# Reshaping a minibinder against an ABM domain-containing protein

A tryptophan, the only one in the target sequence, lies on a strand at the binding site of this ABM domain-containing protein. The rest of the site is largely helical and mixes charged side chains with aromatic rings and small alanines.

Target sequence: MYGTLARARVKPGKADELARVFEQNVELPEGSISVSVLRTDSDPDQVFITGVFASREAYQRNAASPEQDARFRRMRELLVADPEWHDGEVIFARHRAEAESRA

The starting design, a 93-residue minibinder: SNHGPLSEEEREEAREELREAFEEFEKLASELDDEDLEEAVEVMEEIVKNGGKASEEAGDELFEVLRKLRARGEDELTKYLGEFMQLAFDLNQ

Predicted starting complex, target first:
């Protein structure tokens, strides 16, 4: 698994609008495992965006796609600056079964 | 078709499209005095000569250039480099 942990700063009060850019995707891209946007409690205009893909190739293929270019442009208009990209291999991940969390 | 191995006809079409994307990128890049773009052109040309085969290192180099072009708002260069990379990935399957 391969992906990024990107740190970004939204324009004042735009974190919910940023989340809506991600919500507009009908399907995750091929090879995508997970995407999340975390807004920090300490600063409501600071976000951390994660994207995890099955492989380095899947990650790079998505990044090179015209669909991702369009998504980045919509996202970028809500940010004060380019994201700080921290790309890397996922060396450990585990998820709890969601059925129990809904109860 | 992205499903399964490419036929010989599909591979030949992809190689032609790869060359076209490279030629458009090279044309636009030649209008800029930028050493990183000159190096990207060299990497892309080698991939074209090898029928679309790219090392992991070459792929990483082009990815870094793509990210820089996108950050600078170089829309056409970003488009042609992205198309080139998609075709190279298809030819390497």
């Amino acid at each position: 698994m391969y992906g990024t942990l990107a740190r970004a700063r939204v324009k004042p009060g735009k974190a919910d609008e940023l989340a809506r850019v991600f919500e507009q995707n009908v399907e995750l891209p091929e090879g995508s495992i997970s995407v999340s946007v975390l807004r920090t409690d300490s600063d409501p205009d600071q976000v951390f965006i994660t994207g995890v893909f099955a492989s380095r190739e899947a990650y790079q293929r998505n990044a090179a796609s015209p669909e991702q270019d369009a998504r980045f442009r919509r996202m970028r208009e809500l940010l004060v600056a380019d994201p700080e990209w921290h790309d890397g291999e996922v060396i450990f991940a585990r998820h709890r079964a969601e059925a129990e969390s809904r109860a | 078709s992205n499903h399964g191995p490419l036929s010989e006809e599909e591979r030949e079409e992809a190689r032609e499209e790869l060359r076209e994307a490279f030629e458009e990128f090279e044309k636009l890049a030649s209008e800029l005095d930028d050493e990183d773009l000159e190096e990207a052109v060299e990497v892309m040309e080698e991939i074209v000569k090898n029928g679309g085969k790219a090392s992991e290192e070459a792929g990483d180099e082009l990815f870094e250039v793509l990210r820089k072009l996108r950050a600078r708002g170089e829309d056409e260069l970003t488009k042609y480099l992205g198309e080139f990379m998609q075709l190279a990935f298809d030819l390497n399957q």

All structures and binding effects described here are computed, and none has been measured. Each mutant is made from and compared with the parent sequence, meaning the best design so far, and its substitutions are carried forward only if it ranks better. Substitutions always refer to the binder.

## 1. E56W/R70P

Both positions lie in binder helix 3. E56 forms a salt bridge with target R56, while R70 pairs with target D69, rests against F72 and hydrogen-bonds to the backbone of A63.

The mutant ranks far worse, and the prediction cannot place it reliably on the target. Neither new residue can make a salt bridge, and proline tends to disrupt helices, so either substitution could be responsible.

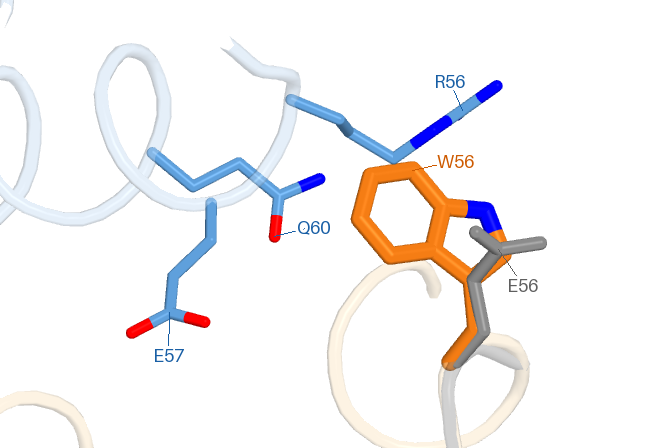
E56W laid onto the parent's pose, with the old side chain in gray, the new one in orange and target R56, E57 and Q60 in blue. The close-ups each come from a single predicted structure, whose polar contacts are dashed; a bond that most other predictions lack is treated as absent in the text.

## 2. D60N/R67E

In helix 3, binder D60 pairs with target R56 and hydrogen-bonds to Q60. Binder R67 lies against the target's tryptophan, W85, with a hydrogen bond to Y59 and a salt bridge to D87.

This pair comes out far behind in the prediction, with no dependable bound arrangement. Charge is a plausible cause: asparagine removes a negative partner for target R56, and glutamate would put an acid beside the acidic D87.

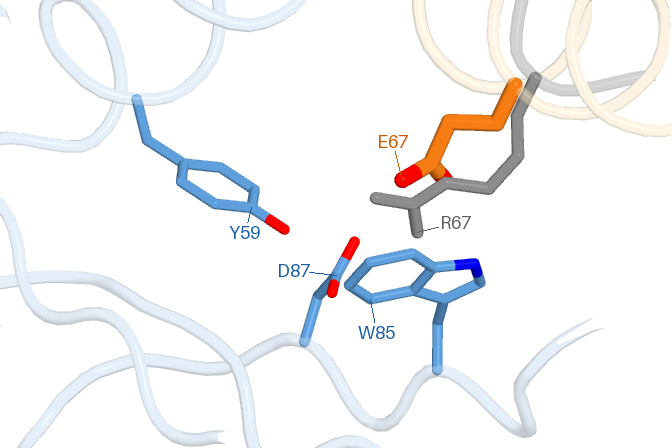
R67E with target Y59, W85 and D87.

## 3. F63H/L66W

Here two hydrophobic residues of helix 3 change. F63 sits against target Y59, Q60 and A63, and L66 against target A64.

The mutant ranks about level with the parent sequence, which is retained. Binder H63 still touches target Q60 and adds a hydrogen bond to D87, while binder W66 covers target A63 and A64. Elsewhere, binder D60 gains packing against target R56, but binder R70 loses its hydrogen bond to A63 and its packing against D69. The gains and losses may simply cancel.

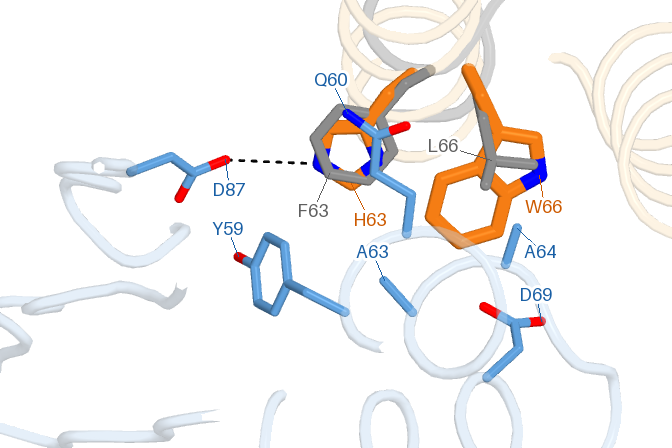
F63H/L66W with target Y59, Q60, A63, A64, D69 and D87.

## 4. H3R/A71S

H3 occupies a binder loop and has no lasting contact with the target. A71, in helix 3, only grazes target D82.

The modelled interaction gets stronger, and both substitutions enter the parent sequence. R3 remains unengaged, but S71 hydrogen-bonds to target D82. A small hydroxyl group suits a nearby carboxylate, which makes serine the likelier contributor, although it is not tested alone.

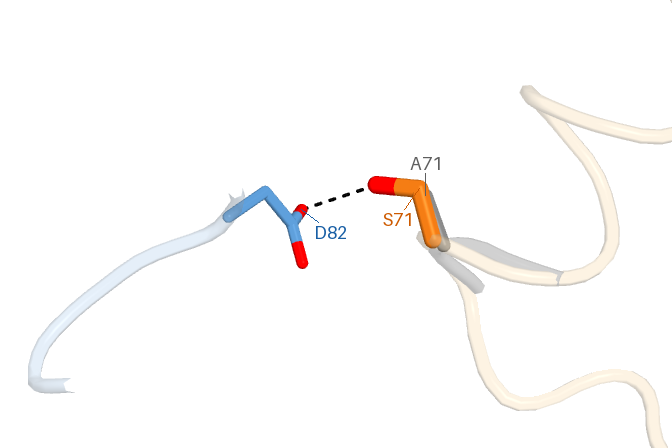
A71S beside target D82.

## 5. S1H/F89Y

S1, at the binder's tip, has no steady partner. F89, in helix 4, lies across target E57, Q60 and R61, and its backbone hydrogen-bonds to R61.

The result is a much poorer predicted binder. H1 finds no partner either. Y89 keeps the packing and gains a hydrogen bond to target Q60, but the backbone bond to R61 is gone. Accommodating the hydroxyl may shift the ring unfavorably, though these modest changes do not readily explain so large a drop.

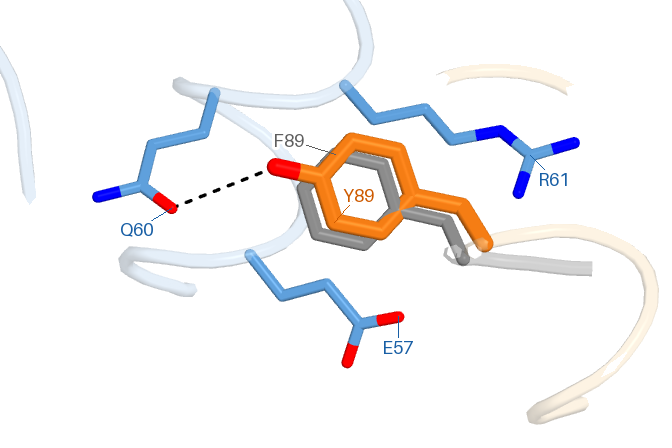
F89Y with target E57, Q60 and R61.

## 6. R70Y/D90E

Binder R70 engages target A63, D69 and F72 from helix 3, and binder D90 forms a salt bridge with target R61 from helix 4.

Together the substitutions are predicted to be very harmful. Y70 preserves the hydrogen bond to target A63 and packs against A63, D69 and F72, and binder L66 and S71 gain some packing too. Yet tyrosine has no charge to offer D69, and the longer E90 no longer holds target R61. The extra packing apparently cannot replace the lost salt bridges.

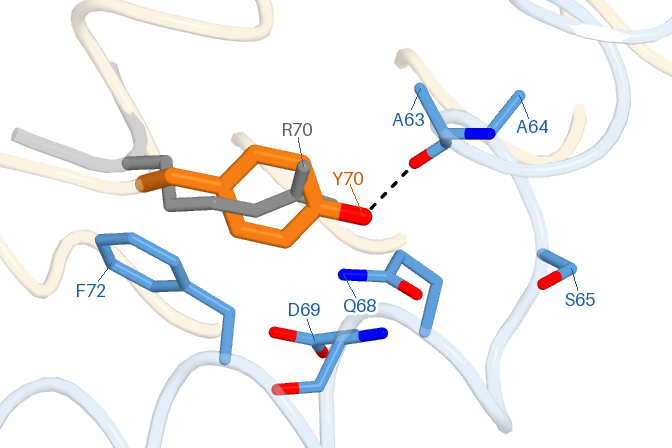
R70Y among target A63, A64, S65, Q68, D69 and F72.

## 7. G82W/E83M

G82 and E83 are neighbors in binder helix 4, and each makes only glancing contact with target A64.

The modelled interaction gets much weaker. W82 reaches target A64 and P66, M83 makes no stable contact, and binder Q86 gains a hydrogen bond to the A64 backbone. These contacts do not account for the loss, though tryptophan may be too bulky for a space that held glycine.

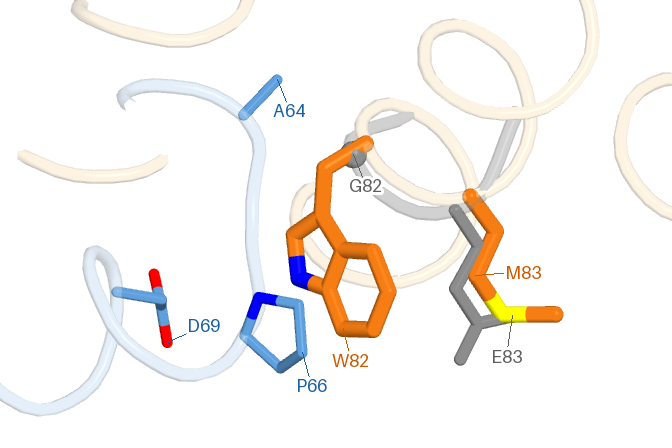
G82W/E83M with target A64, P66 and D69.

## 8. L66S/F89L

L66 in binder helix 3 covers target A64. F89 in helix 4 spans target E57, Q60 and R61, with a backbone hydrogen bond to the last.

This mutant falls far behind in the prediction. S66 loses touch with the target, while L89 retains E57 and R61 but gives up Q60 and the hydrogen bond. Both side chains shrink, so reduced nonpolar coverage of the target helix is a likely cause.

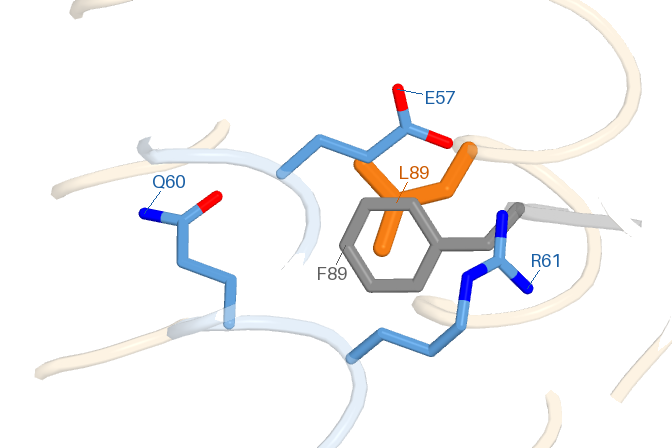
F89L with target E57, Q60 and R61.

## 9. R70L/D90Q

Binder R70 in helix 3 pairs with target D69 and also contacts A63 and F72. Binder D90 in helix 4 pairs with target R61.

The ranking is far worse, and no trustworthy model of the complex emerges. Both replacements are neutral, and leucine's side chain cannot donate a hydrogen bond. As in mutant 6, losing both salt bridges seems costly, but their shares cannot be separated.

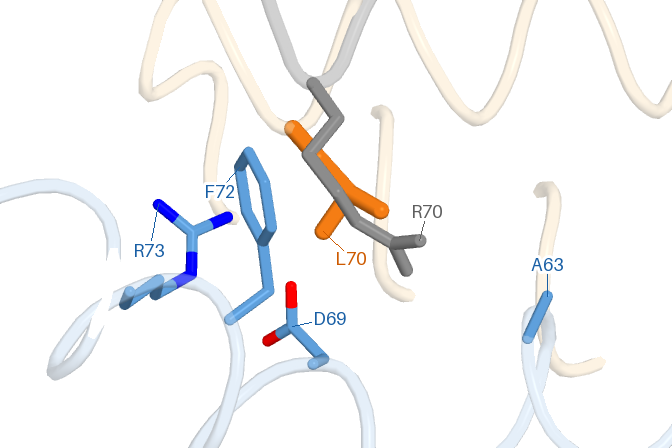
R70L with target A63, D69, F72 and R73.

## 10. E56Q/S71P

In helix 3, binder E56 lies against target R56 and pairs with its charge, while binder S71 hydrogen-bonds to target D82.

The mutant is a poorer predicted binder. Q56 and P71 still touch the same partners, but the salt bridge and hydrogen bond disappear. Proximity alone is probably worth less than those polar interactions, and proline may also strain the helix.

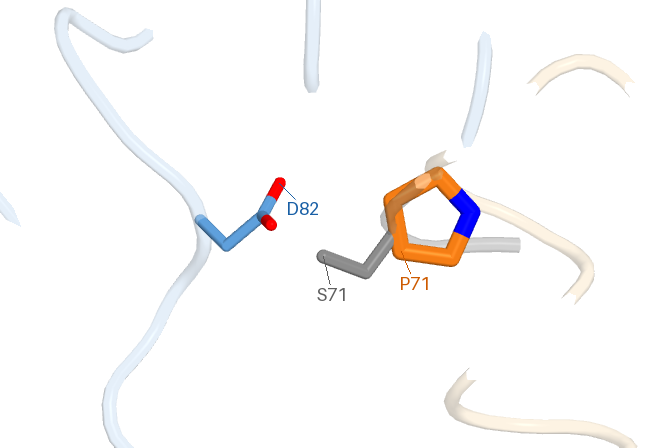
S71P beside target D82.

## 11. E56R/R70N

These substitutions alter the helix 3 partners of target R56 and D69, respectively. Binder R70 also contacts target F72 and the backbone of A63.

The pair comes out behind in the prediction. The binder's new R56 packs against the target's R56 and makes a backbone hydrogen bond to it, but this brings like charges together. The short N70 retains only target F72. Repulsion at one position and lost charge and reach at the other could both contribute.

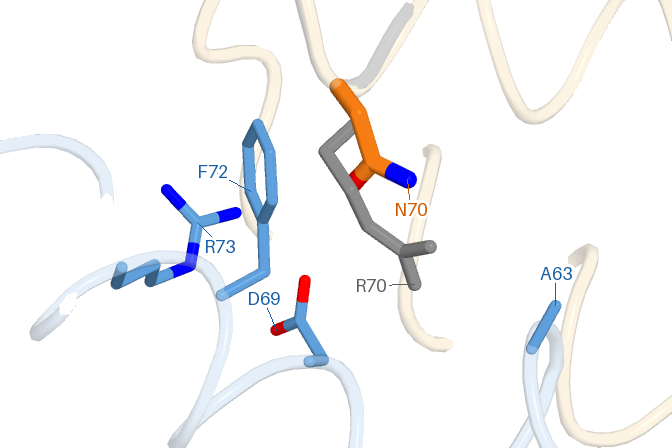
R70N with target A63, D69, F72 and R73.

## 12. D75Y/Q86I

Both positions belong to binder helix 4. D75, which pairs with target R73 in the starting model, only brushes it in the current parent sequence. Q86 rests on target A64 and S65 and hydrogen-bonds to the backbone of R61.

The combination is predicted to be helpful and is carried forward. Y75 packs against target R73, I86 keeps A64 and S65 without the hydrogen bond, and binder L66 now reaches target A63 as well. An aromatic ring can lie favorably along an arginine, and isoleucine suits an alanine's methyl group, so either substitution may supply the gain.

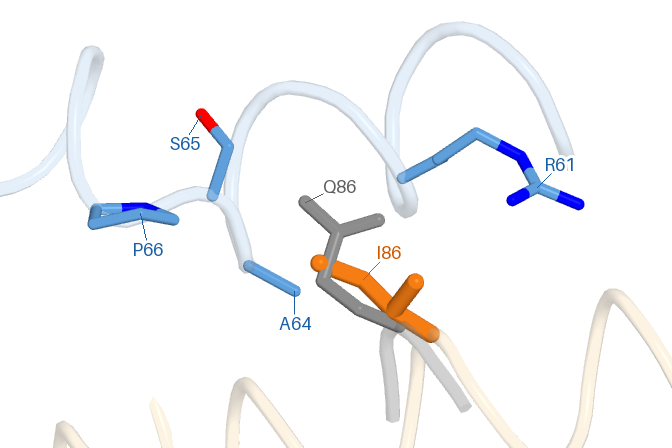
Q86I with target R61, A64, S65 and P66.

## 13. E56D/G82V

E56 in binder helix 3 makes its salt bridge with target R56, and G82 in helix 4 sits just within reach of target A64.

This mutant ranks far worse, and its position on the target is uncertain. Aspartate keeps the charge but may be too short. Alternatively, position 82 may have little room for a side chain, which would also fit mutant 7.

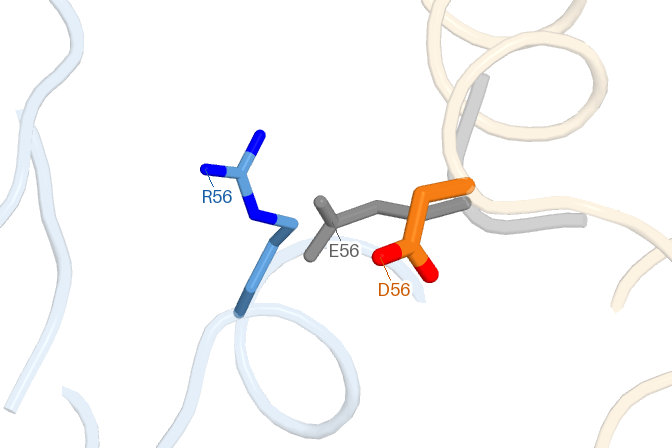
E56D laid onto the parent's pose, beside target R56.

## 14. E16K/G59F

E16, in binder helix 1, makes no sustained contact with the target. G59, in helix 3, lightly touches target Q60.

The mutant comes out ahead in the prediction and becomes the parent sequence. K16 has no target partner, and even the large F59 only skims Q60, so the contacts leave the gain unexplained. Replacing glycine might steady the helix, or lysine might help by reducing the binder's considerable negative charge.

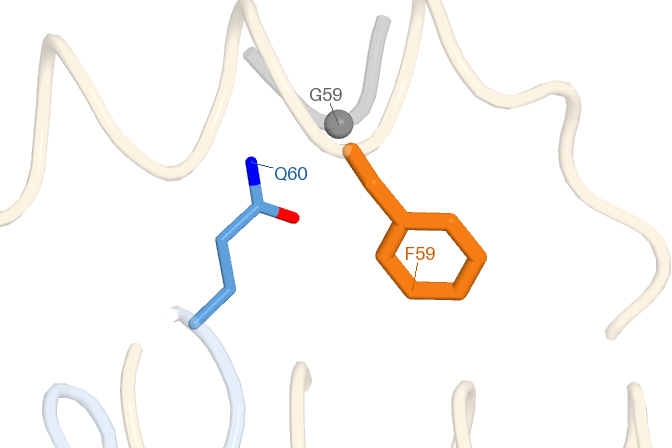
G59F beside target Q60.

## 15. I86L/F89L

In binder helix 4, I86 lies against target A64 and S65, and F89 against target E57, Q60 and R61.

The modelled interaction weakens. L86 shifts to target R61 and A64, and L89 keeps only R61. Helix 3 is affected too: binder E56 loses its salt bridge, F63 its contact with target Q60, and L66 its contact with target A63. Together with mutant 8, this suggests that the broad ring at 89 helps seat the binder, although F89L never appears alone.

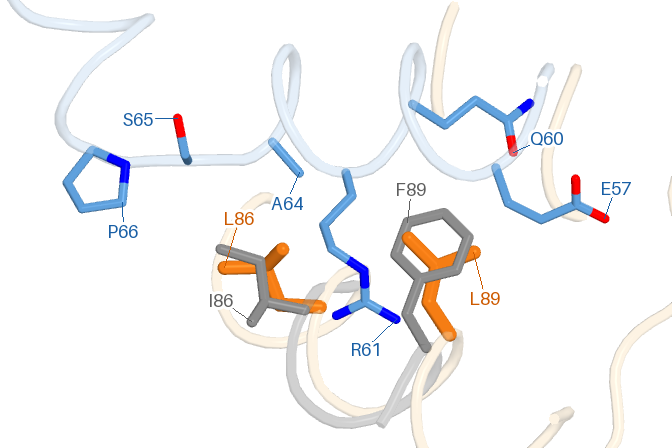
I86L/F89L with target E57, Q60, R61, A64, S65 and P66.

## 16. R3K/R70H

The binder's loop residue R3 has no regular partner, whereas R70 in helix 3 contacts target A63, D69 and F72.

These substitutions are predicted to be harmful. K3 stays unengaged, and H70 touches only target F72, without the salt bridge or the hydrogen bond. Since position 3 keeps its charge and makes no contact, the shorter, mostly neutral histidine is the more probable cause.

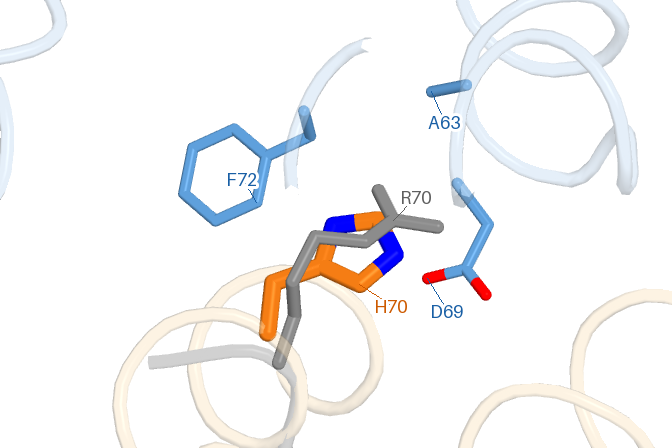
R70H with target A63, D69 and F72.

## 17. F63A/S71L

In helix 3, binder F63 fits against target Y59, Q60 and A63, and binder S71 hydrogen-bonds to target D82.

The pair is predicted to be harmless but brings no advantage, so the parent sequence stays. The new alanine retains only target Q60, and binder I86 loses target S65. Meanwhile L71 trades the hydrogen bond for packing against target F72, D82 and W85. That new contact with aromatic rings may offset the removal of the phenylalanine.

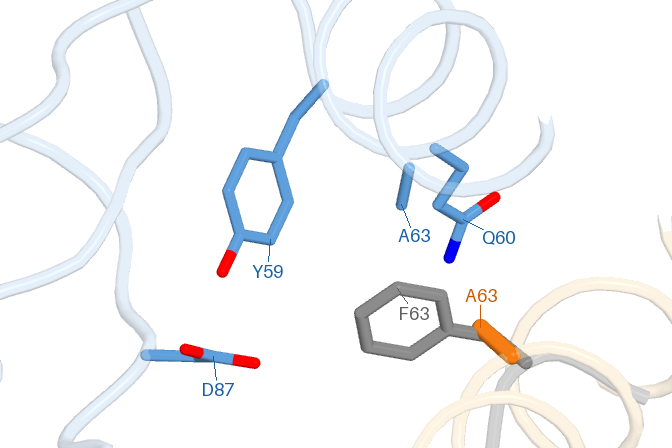
F63A with target Y59, Q60, A63 and D87.

## 18. S1H/L66F

In this parent sequence, the binder's terminal S1 has a faint contact with target E30, and L66 in helix 3 covers target A63 and A64.

The mutant ranks worse. H1 makes no lasting contact, and F66 covers the same alanines, but binder M85 loses its contact with target A64. The ring may crowd M85, yet the larger tryptophan is tolerated alongside F63H in mutant 3, so size alone is not the explanation. S1H, also present in mutant 5, cannot be ruled out.

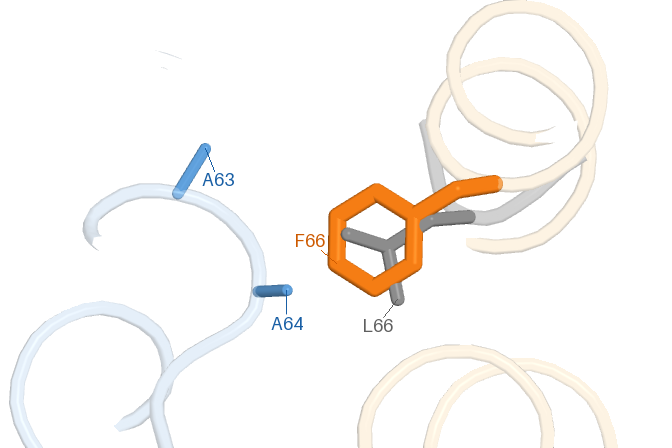
L66F with target A63 and A64.

## What the target wants from a binder

The best design is mutant 14, which carries H3R/E16K/G59F/A71S/D75Y/Q86I. It ranks far better than the starting design, and its interface is predicted with confidence.

Final sequence: SNRGPLSEEEREEARKELREAFEEFEKLASELDDEDLEEAVEVMEEIVKNGGKASEEAFDELFEVLRKLRSRGEYELTKYLGEFMILAFDLNQ

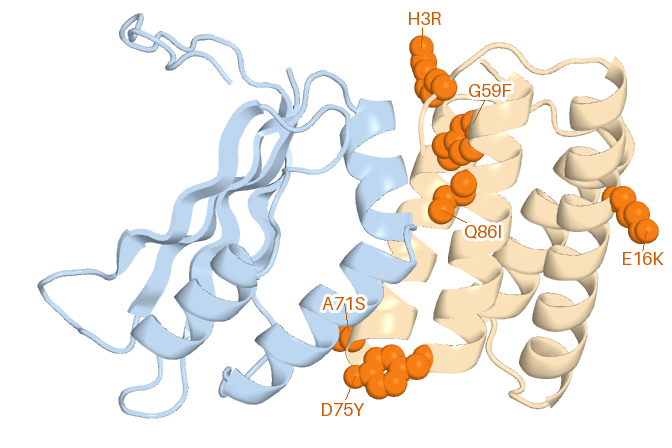
The final complex, with the target in pale blue, the binder in pale orange and the side chains that differ from the start as orange spheres.

The predictions favor complementary charges along binder helices 3 and 4: E56 and D60 facing target R56, D90 facing target R61, and R67 reaching target D87 beside W85. They also favor arginine at 70, which combines a salt bridge to target D69, packing on F72 and a hydrogen bond to the A63 backbone. Every mutant replacing it falls behind.

Between these charges, the models prefer nonpolar cover, with binder L66, M85 and I86 around target A64, and binder F89 across target E57, Q60 and R61. Serine at 71 facing target D82 and tyrosine at 75 facing target R73 each accompany a predicted gain. Binder position 63 looks more adaptable, at least when a nearby substitution adds packing.

The predictions argue against removing or reversing the paired charges, changing the length of the acids at 56 and 90, putting proline in helix 3, enlarging binder G82 or replacing F89. Because substitutions are always tested in pairs, each preference for a single position remains an inference.